# Shaping a nanobody against a Nitrospirota nucleotidyltransferase domain

The target is a nucleotidyltransferase domain-containing protein from a Nitrospirota bacterium.

Target sequence: MATKALKRENRPELRGFVRGVSRDLGDLLEEIILFGSAARGSLKPDSDIDVLVVLKRRSLSSSREVTRLATEMLLRYGRYLSVKIMTRRMFQNLLRLETPFMLNIRRDGKVLWKKG

Starting nanobody, numbered sequentially along the chain: QVQLVESVGGLVQPGDSLRLSCAASGPTSGILLTAWFRQVPGKEREFVSHITILGRALYADSVEGRFTISRDSAKRTVYLQMNTLAPEDTAAYYCAAAGISGGGFSLRRAIVSWGQGTLVTVSS

Co-folded model of the target and the binder:
């Protein structure tokens, strides 16, 4: 289930990030969503790729691991990943409030991974 | 603080090539990449290219295929080979070193040091 969303994205930095996060965070990981200019197909060479990571819960160690993996992708592939992290509860709250951010996620976001 | 020194630029003709270098001195701990930017008077500095310490390079669309960035870790130097130069490439060229970047940052916000710049003029 989770790997189907990954096959629709050909950027190796995204594949590597998704694989690393799912491996290292395991059961904590709920969803990974691509958004912003990369999701819309308008990414510029010096732009970062926007990624949302939804977790069951947050901790210092989970945030540190996500940051470590994003840095690894920068070094290997040359592209900055701009990663936002939130819990499933916060994600649902922002959807309920219809914030501009969450409306853009619903309109343009592409699921790269989702717990089955 | 890392210090960056660009090579002397120059005046060249359309179609010519020129190679710039950016030599780093001082502490480089925490530096993940070196980038080149260029600036035409009255405009903001624009991204040209960068290369990570692992050798991965990216290019602005306007220079891809004509410019090549490379690095020599033994000499602590990054090079920009500029081929098929055109008048629109005329600018002050700056190298920059970028440090550790967390989520939510662009390359520009990750820069910790700039060179003083070097002028490249391609006559029209």
């Amino acid at each position: 289930m989770a790997t189907k969303a990954l096959k629709r994205e050909n950027r190796p930095e995204l594949r590597g990030f998704v694989r690393g996060v799912s491996r290292d965070l395991g059961d904590l990981l709920e969803e990974i969503i691509l958004f912003g200019s990369a999701a819309r197909g308008s990414l510029k060479p010096d732009s970062d790729i926007d990624v949302l990571v939804v977790l069951k819960r947050r901790s210092l160690s989970s945030s540190r691991e996500v940051t470590r993996l994003a840095t690894e992708m920068l070094l290997r592939y040359g592209r900055y990943l701009s990663v936002k992290i939130m819990t499933r509860r916060m994600f649902q709250n922002l959807l309920r409030l219809e914030t501009p951010f969450m409306l853009n996620i619903r309109r343009d976001g592409k699921v790269l991974w989702k717990k089955g | 603080q890392v210090q960056l020194v660009e090579s002397v630029g120059g005046l060249v003709q359309p179609g010519d090539s020129l190679r710039l270098s950016c030599a780093a001195s001082g502490p480089t701990s925490g530096i993940l990449l070196t980038a080149w930017f260029r600036q035409v008077p009255g405009k903001e500095r624009e991204f040209v290219s960068h290369i990570t310490i692992l050798g991965r390079a990216l290019y602005a669309d306007s220079v891809e295929g004509r410019f090549t960035i490379s690095r020599d870790s033994a000499k602590r130097t990054v090079y920009l080979q500029m081929n098929t130069l055109a008048p629109e490439d005329t600018a002050a060229y700056y190298c920059a070193a970028a440090g550790i970047s967390g989520g939510g940052f662009s390359l520009r916000r990750a820069i910790v040091s700039w060179g003083q710049g070097t002028l490249v003029t391609v006559s029209s």

Every structure and outcome here comes from computational prediction, and none has been measured.

## Step 1: H50Q and G104T

The nanobody's H50, in CDR2, hydrogen-bonds to the backbone of target G78, while the backbone of G104, in CDR3, bonds to target S82. What happens with H50Q and G104T?

The pair is predicted to be tolerated, without gain, so the starting design remains the template, the best design so far. Q50 keeps the bond to G78, plausibly because glutamine can donate a hydrogen bond much as histidine does. T104 only brushes S82, and binder R56 loses contact with G78.

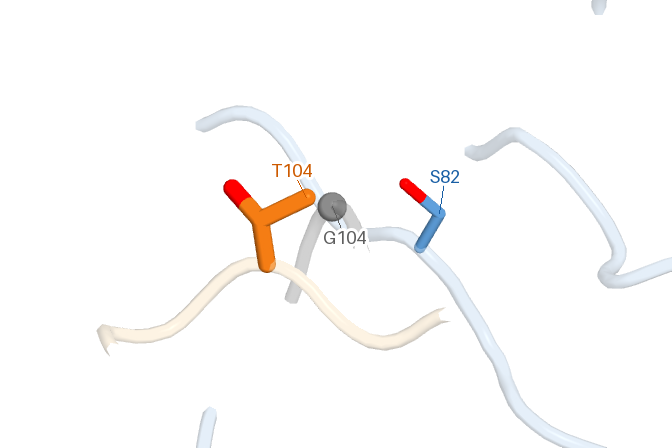
G104T beside target S82, with the old side chain gray, the new one orange and target residues blue. Each close-up shows one of several predicted models, with close polar atoms joined by dashes; the description keeps to bonds found in a majority of the models.

## Step 2: L58W and Y59L

In CDR2, L58 rests against target G78 and R79, and Y59 grazes target P45. How does the design fare with L58W and Y59L?

It ranks worse, and the template stays. The calculation finds no reliable placement for this nanobody, so there are no new contacts to read. Tryptophan may be too bulky for this target loop, though losing the tyrosine could also matter.

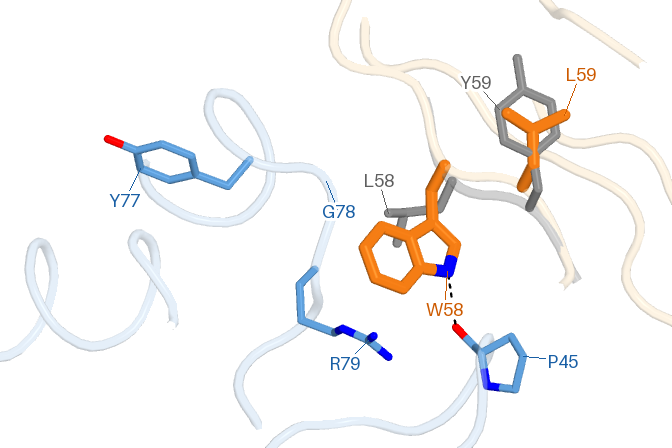
L58W and Y59L with target P45, Y77, G78 and R79.

## Step 3: R56L

R56 of CDR2 lies along target R76, Y77 and G78. What follows when R56L trades its long, charged side chain for a branched, hydrophobic one?

The calculation disfavors the mutation, and it is dropped. No binding arrangement is predicted with confidence. One possibility is that leucine fits poorly where the flexible arginine can bend around the end of the target helix.

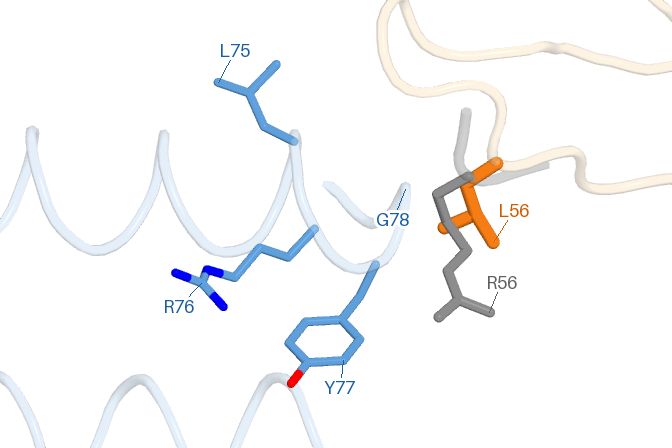
R56L with target L75, R76, Y77 and G78.

## Step 4: L58R and S101N

Binder L58 meets target G78 and R79, and S101 in CDR3 makes only faint contact with target Y80. Where do L58R and S101N leave the design?

It ranks better and becomes the template. R58 keeps the leucine's packing and adds hydrogen bonds to the backbone of target Y77 and G78, despite the nearby positive charge of target R79. N101 has no consistent partner, and binder R56 lets go of G78. The new backbone bonds are the likeliest explanation, although the step does not separate the two mutations.

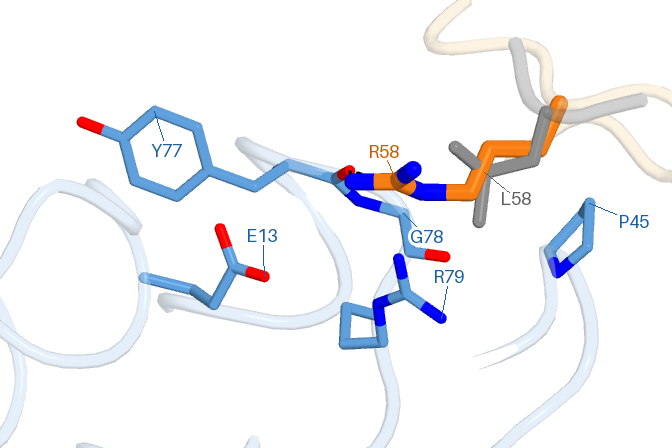
L58R among target E13, P45, Y77, G78 and R79.

## Step 5: I31V and F105A

I31 in CDR1 has no lasting contact with the target, whereas F105 in CDR3 leans on target S82. What comes of shortening both, with I31V and F105A?

The change is predicted to be advantageous, and both mutations enter the template. V31 still has no regular partner, and A105 just skims target D48, Y80, L81 and S82. These contacts do not explain the gain; perhaps CDR3 settles more easily without the ring.

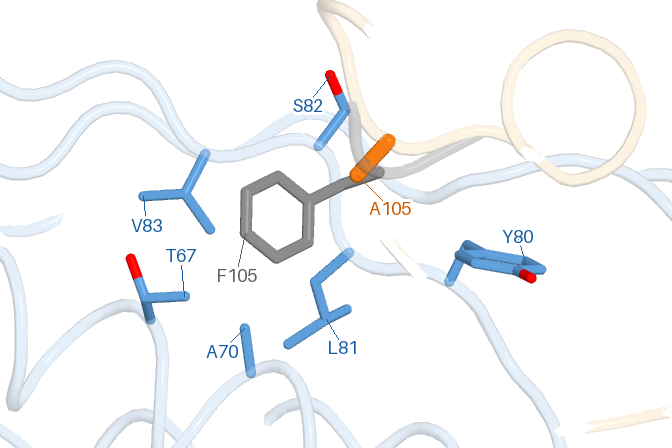
F105A with target Y80, L81, S82 and V83.

## Step 6: T52S and G99E

T52 in CDR2 presses on target L75 and hydrogen-bonds to its backbone. G99 in CDR3 uses its own backbone to bond with target Y80. What do T52S and G99E do?

They are strongly disfavored by the calculation, and neither is kept. With no trustworthy model of the complex, the cause is uncertain. Serine lacks a methyl group that may help packing, and glutamate adds bulk and charge where the loop may need glycine's freedom.

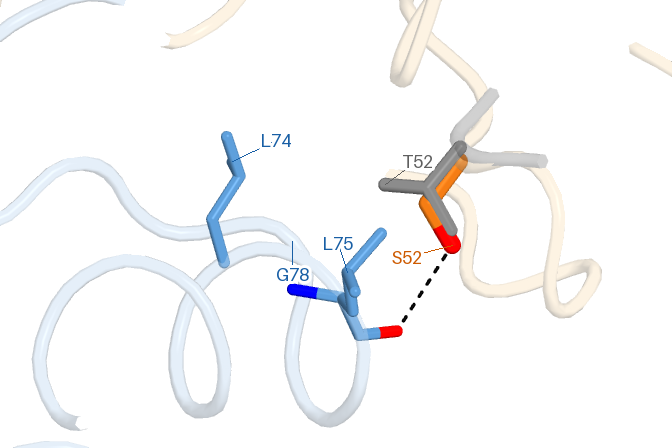
T52S beside target L74, L75 and G78.

## Step 7: R56A

In the current template, binder R56 contacts target R76 and Y77 and hydrogen-bonds to the Y77 backbone. What if R56A cuts it back to a methyl group?

This mutation is favored by the calculation and joins the template. A56 retains only the packing against Y77. Removing a positive charge near target R76 and binder R58 may outweigh the lost bond. Leucine also removes that charge yet ranks worse in step 3, so small size may matter too, or the difference may lie in the template, which now includes R58.

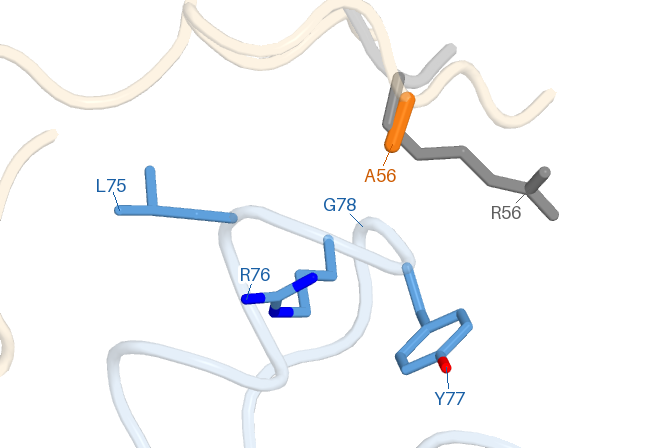
R56A with target L75, R76, Y77 and G78.

## Step 8: L54F and G104Q

L54 in CDR2 sits against target L75, and binder G104 now only grazes target S82. Does enlarging them, with L54F and G104Q, make a difference?

The ranking hardly moves, and the template is unchanged. F54 covers L75 as leucine does, while Q104 finds no stable contact. The ring seems to do the same hydrophobic job without adding anything.

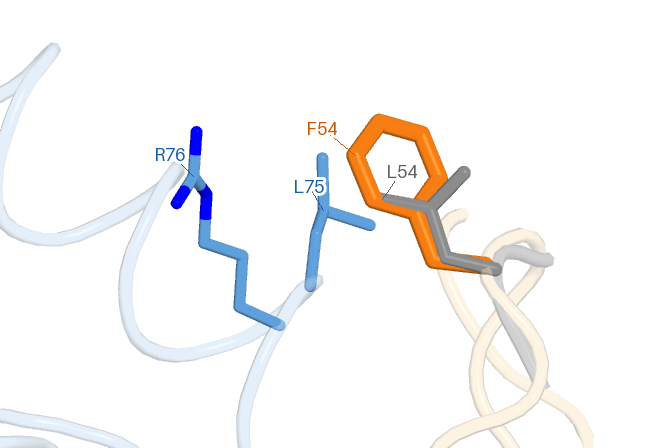
L54F beside target L75 and R76.

## Step 9: L33Y and S106D

L33 in CDR1 packs against target Y80, and S106 in CDR3 lightly touches target D48 and Y80. What should we expect of L33Y and S106D?

The design ranks far worse and is set aside. D106 forms a salt bridge with target K84, but the nanobody shifts, and Y33 meets target L74 instead of Y80. Binder R58 loses its G78 backbone bond and a salt bridge that it makes with target E13 in the template; binder G99 loses its bond to Y80. Either the larger ring or the pull of the new charge could be displacing the interface.

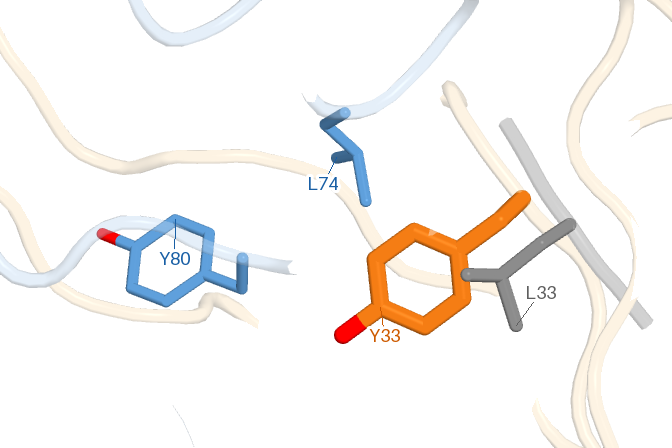
L33Y with target L74 and Y80.

## Step 10: R58Q and A110I

Binder R58 pairs with target E13, bonds to the backbone of Y77 and G78, and lies against G78 and R79. A110 in CDR3 rests on target Y80. How do R58Q and A110I compare?

They are predicted to be tolerated, ranking about level with the template, which stays. Q58 keeps the Y77 bond and G78 packing, but I110 scarcely reaches Y80 and binder L107 leaves it. The nanobody moves, bringing its L32 onto target T71 and its L33 and T52 onto target L74. This extra packing on the helix may offset the losses.

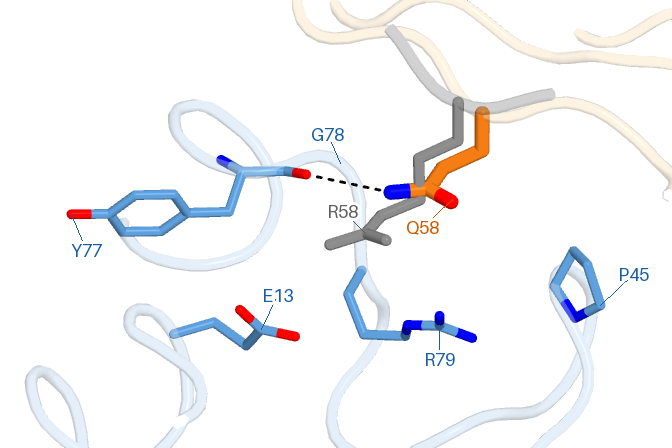
R58Q among target E13, P45, Y77, G78 and R79.

## Step 11: L54N and A105L

Binder L54 contacts target L75, and binder A105 now lies against target Y80. What results when L54N makes the first polar and A105L makes the second larger?

The combination is predicted to be damaging and is not carried forward. N54 still meets L75, L105 makes only glancing contacts with target D48, Y80, L81 and S82, and binder R58 loses its salt bridge to target E13. Asparagine is probably a poorer partner for a leucine, and position 105 may have little room.

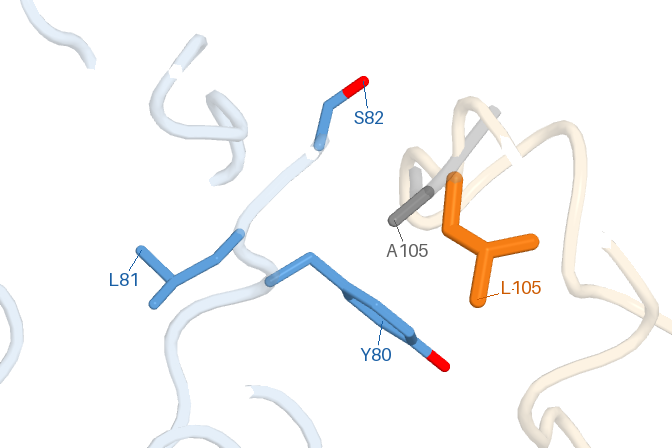
A105L with target Y80, L81 and S82.

## Step 12: T52S and L54I

Binder T52 and L54 both touch target L75, with T52 also bonding to its backbone. How does this patch respond to the conservative mutations T52S and L54I?

The variant ranks worse, so the template holds. S52 keeps both the bond and the packing, and I54 reaches target R76 as well as L75. Binder L33 and H50 even gain contacts with target L74 and G78, respectively. Nothing here explains the decline, though T52S is shared with the disfavored step 6, hinting that threonine's methyl group matters.

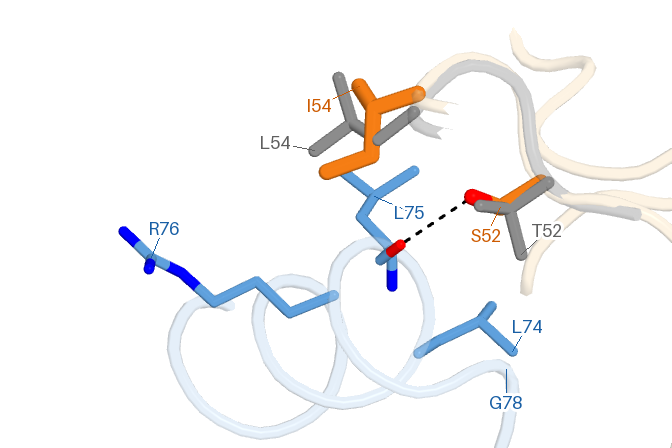
T52S and L54I with target L74, L75, R76 and G78.

## Step 13: G104S

Binder G104 sits at the very edge of contact with target S82. What does G104S do on its own?

The calculation is about neutral on it, and the template keeps glycine. S104 touches S82 just as lightly, and binder S106 gains contact with target D48. Together with the threonine and glutamine variants, this suggests a permissive position.

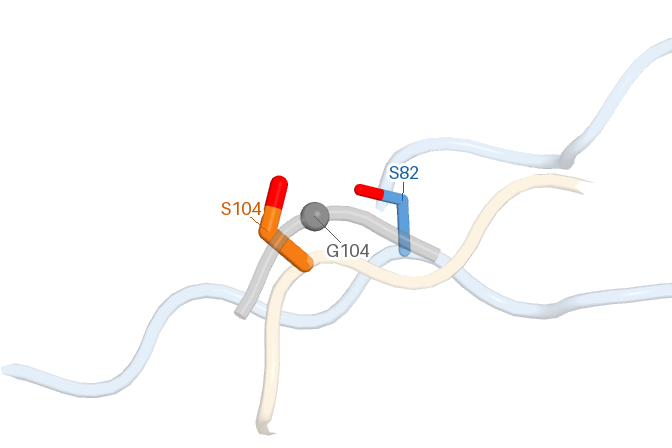
G104S beside target S82.

## Step 14: L33F and A105F

Binder L33 and A105 both rest on target Y80. What happens when L33F and A105F offer that tyrosine two aromatic neighbors?

The pair is predicted to be severely damaging and is discarded. Both rings contact Y80, and F33 also reaches target L74, but the backbone bond from binder G99 to Y80 disappears. Crowding around the tyrosine is a reasonable inference. Step 9 also combines a ring at position 33 with loss of this bond, though neither step isolates that mutation.

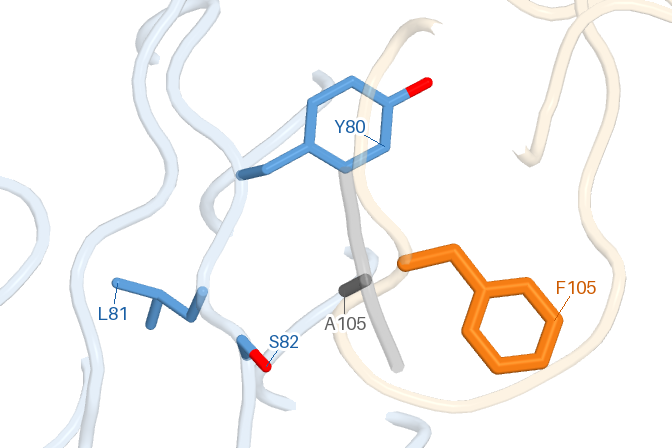
A105F with target Y80, L81 and S82.

## Step 15: G99R and A110L

Target Y80 has a hydrogen bond with the backbone of binder G99 and packs against binder A110. What is the effect of G99R and A110L?

This design ranks worse than the template and does not replace it. L110 still meets Y80, but R99 has no persistent contact. New backbone bonds link binder G104, A105 and L107 to target Y80, S82 and D48, respectively. Meanwhile binder L33 leaves Y80, binder I53 leaves target L75, and binder R58 loses its bond to target Y77. The larger side chains appear to rearrange CDR3 at the other loops' expense.

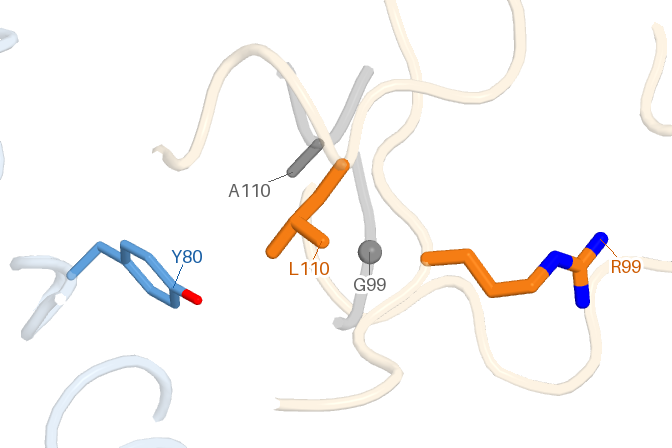
A110L and G99R around target Y80.

## Step 16: N101Y

N101 in CDR3 has no regular contact with the target. Does N101Y, with its longer reach, change anything?

Tyrosine is predicted to be tolerated but brings no gain, so the template keeps asparagine. Y101 finds no steady partner either, which probably explains the indifference.

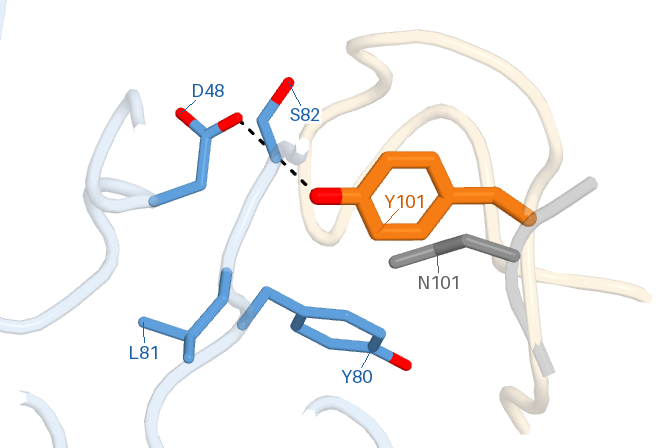
N101Y with target D48, Y80, L81 and S82.

## What does this target want from a binder?

The best design overall is the template from step 7, carrying I31V, R56A, L58R, S101N and F105A. It ranks far better than the start, and its interface is predicted with confidence.

Final sequence: QVQLVESVGGLVQPGDSLRLSCAASGPTSGVLLTAWFRQVPGKEREFVSHITILGAARYADSVEGRFTISRDSAKRTVYLQMNTLAPEDTAAYYCAAAGINGGGASLRRAIVSWGQGTLVTVSS

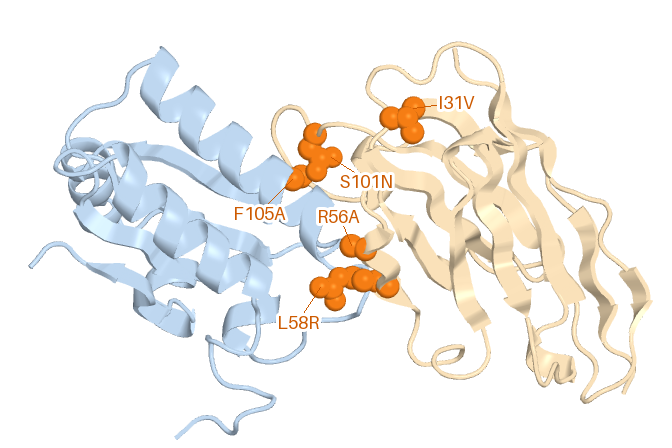
The final complex, with the target pale blue, the binder pale orange and side chains that differ from the start as orange spheres.

The predictions favor hydrophobic cover for the target helix at L74 and L75, supplied by binder L32, T52, I53 and L54. Threonine at 52 offers both packing and a bond to the target backbone, and position 54 accepts leucine or phenylalanine.

Along target Y77 and G78, they favor side chains that hydrogen-bond to the backbone: histidine or glutamine at binder position 50, and arginine or glutamine at 58, where arginine also reaches target E13. Beside R58, a small alanine is preferred at 56. Framework residues F47 and D61 add contacts with target D46 and P45.

Around target Y80, the favored arrangement is aliphatic packing from binder L33, A105, L107 and A110, with a backbone bond from G99. Binder positions 101 and 104 appear to have considerable freedom.

The calculations argue against leucine at binder position 56, at least in the starting design. More tentatively, since these mutations come in pairs, they disfavor rings at 33, serine at 52, asparagine or isoleucine at 54, tryptophan at 58, long charged residues at 99 and bulk at 105. Above all, they favor keeping the fit around target L75 and Y80 intact over adding new contacts nearby.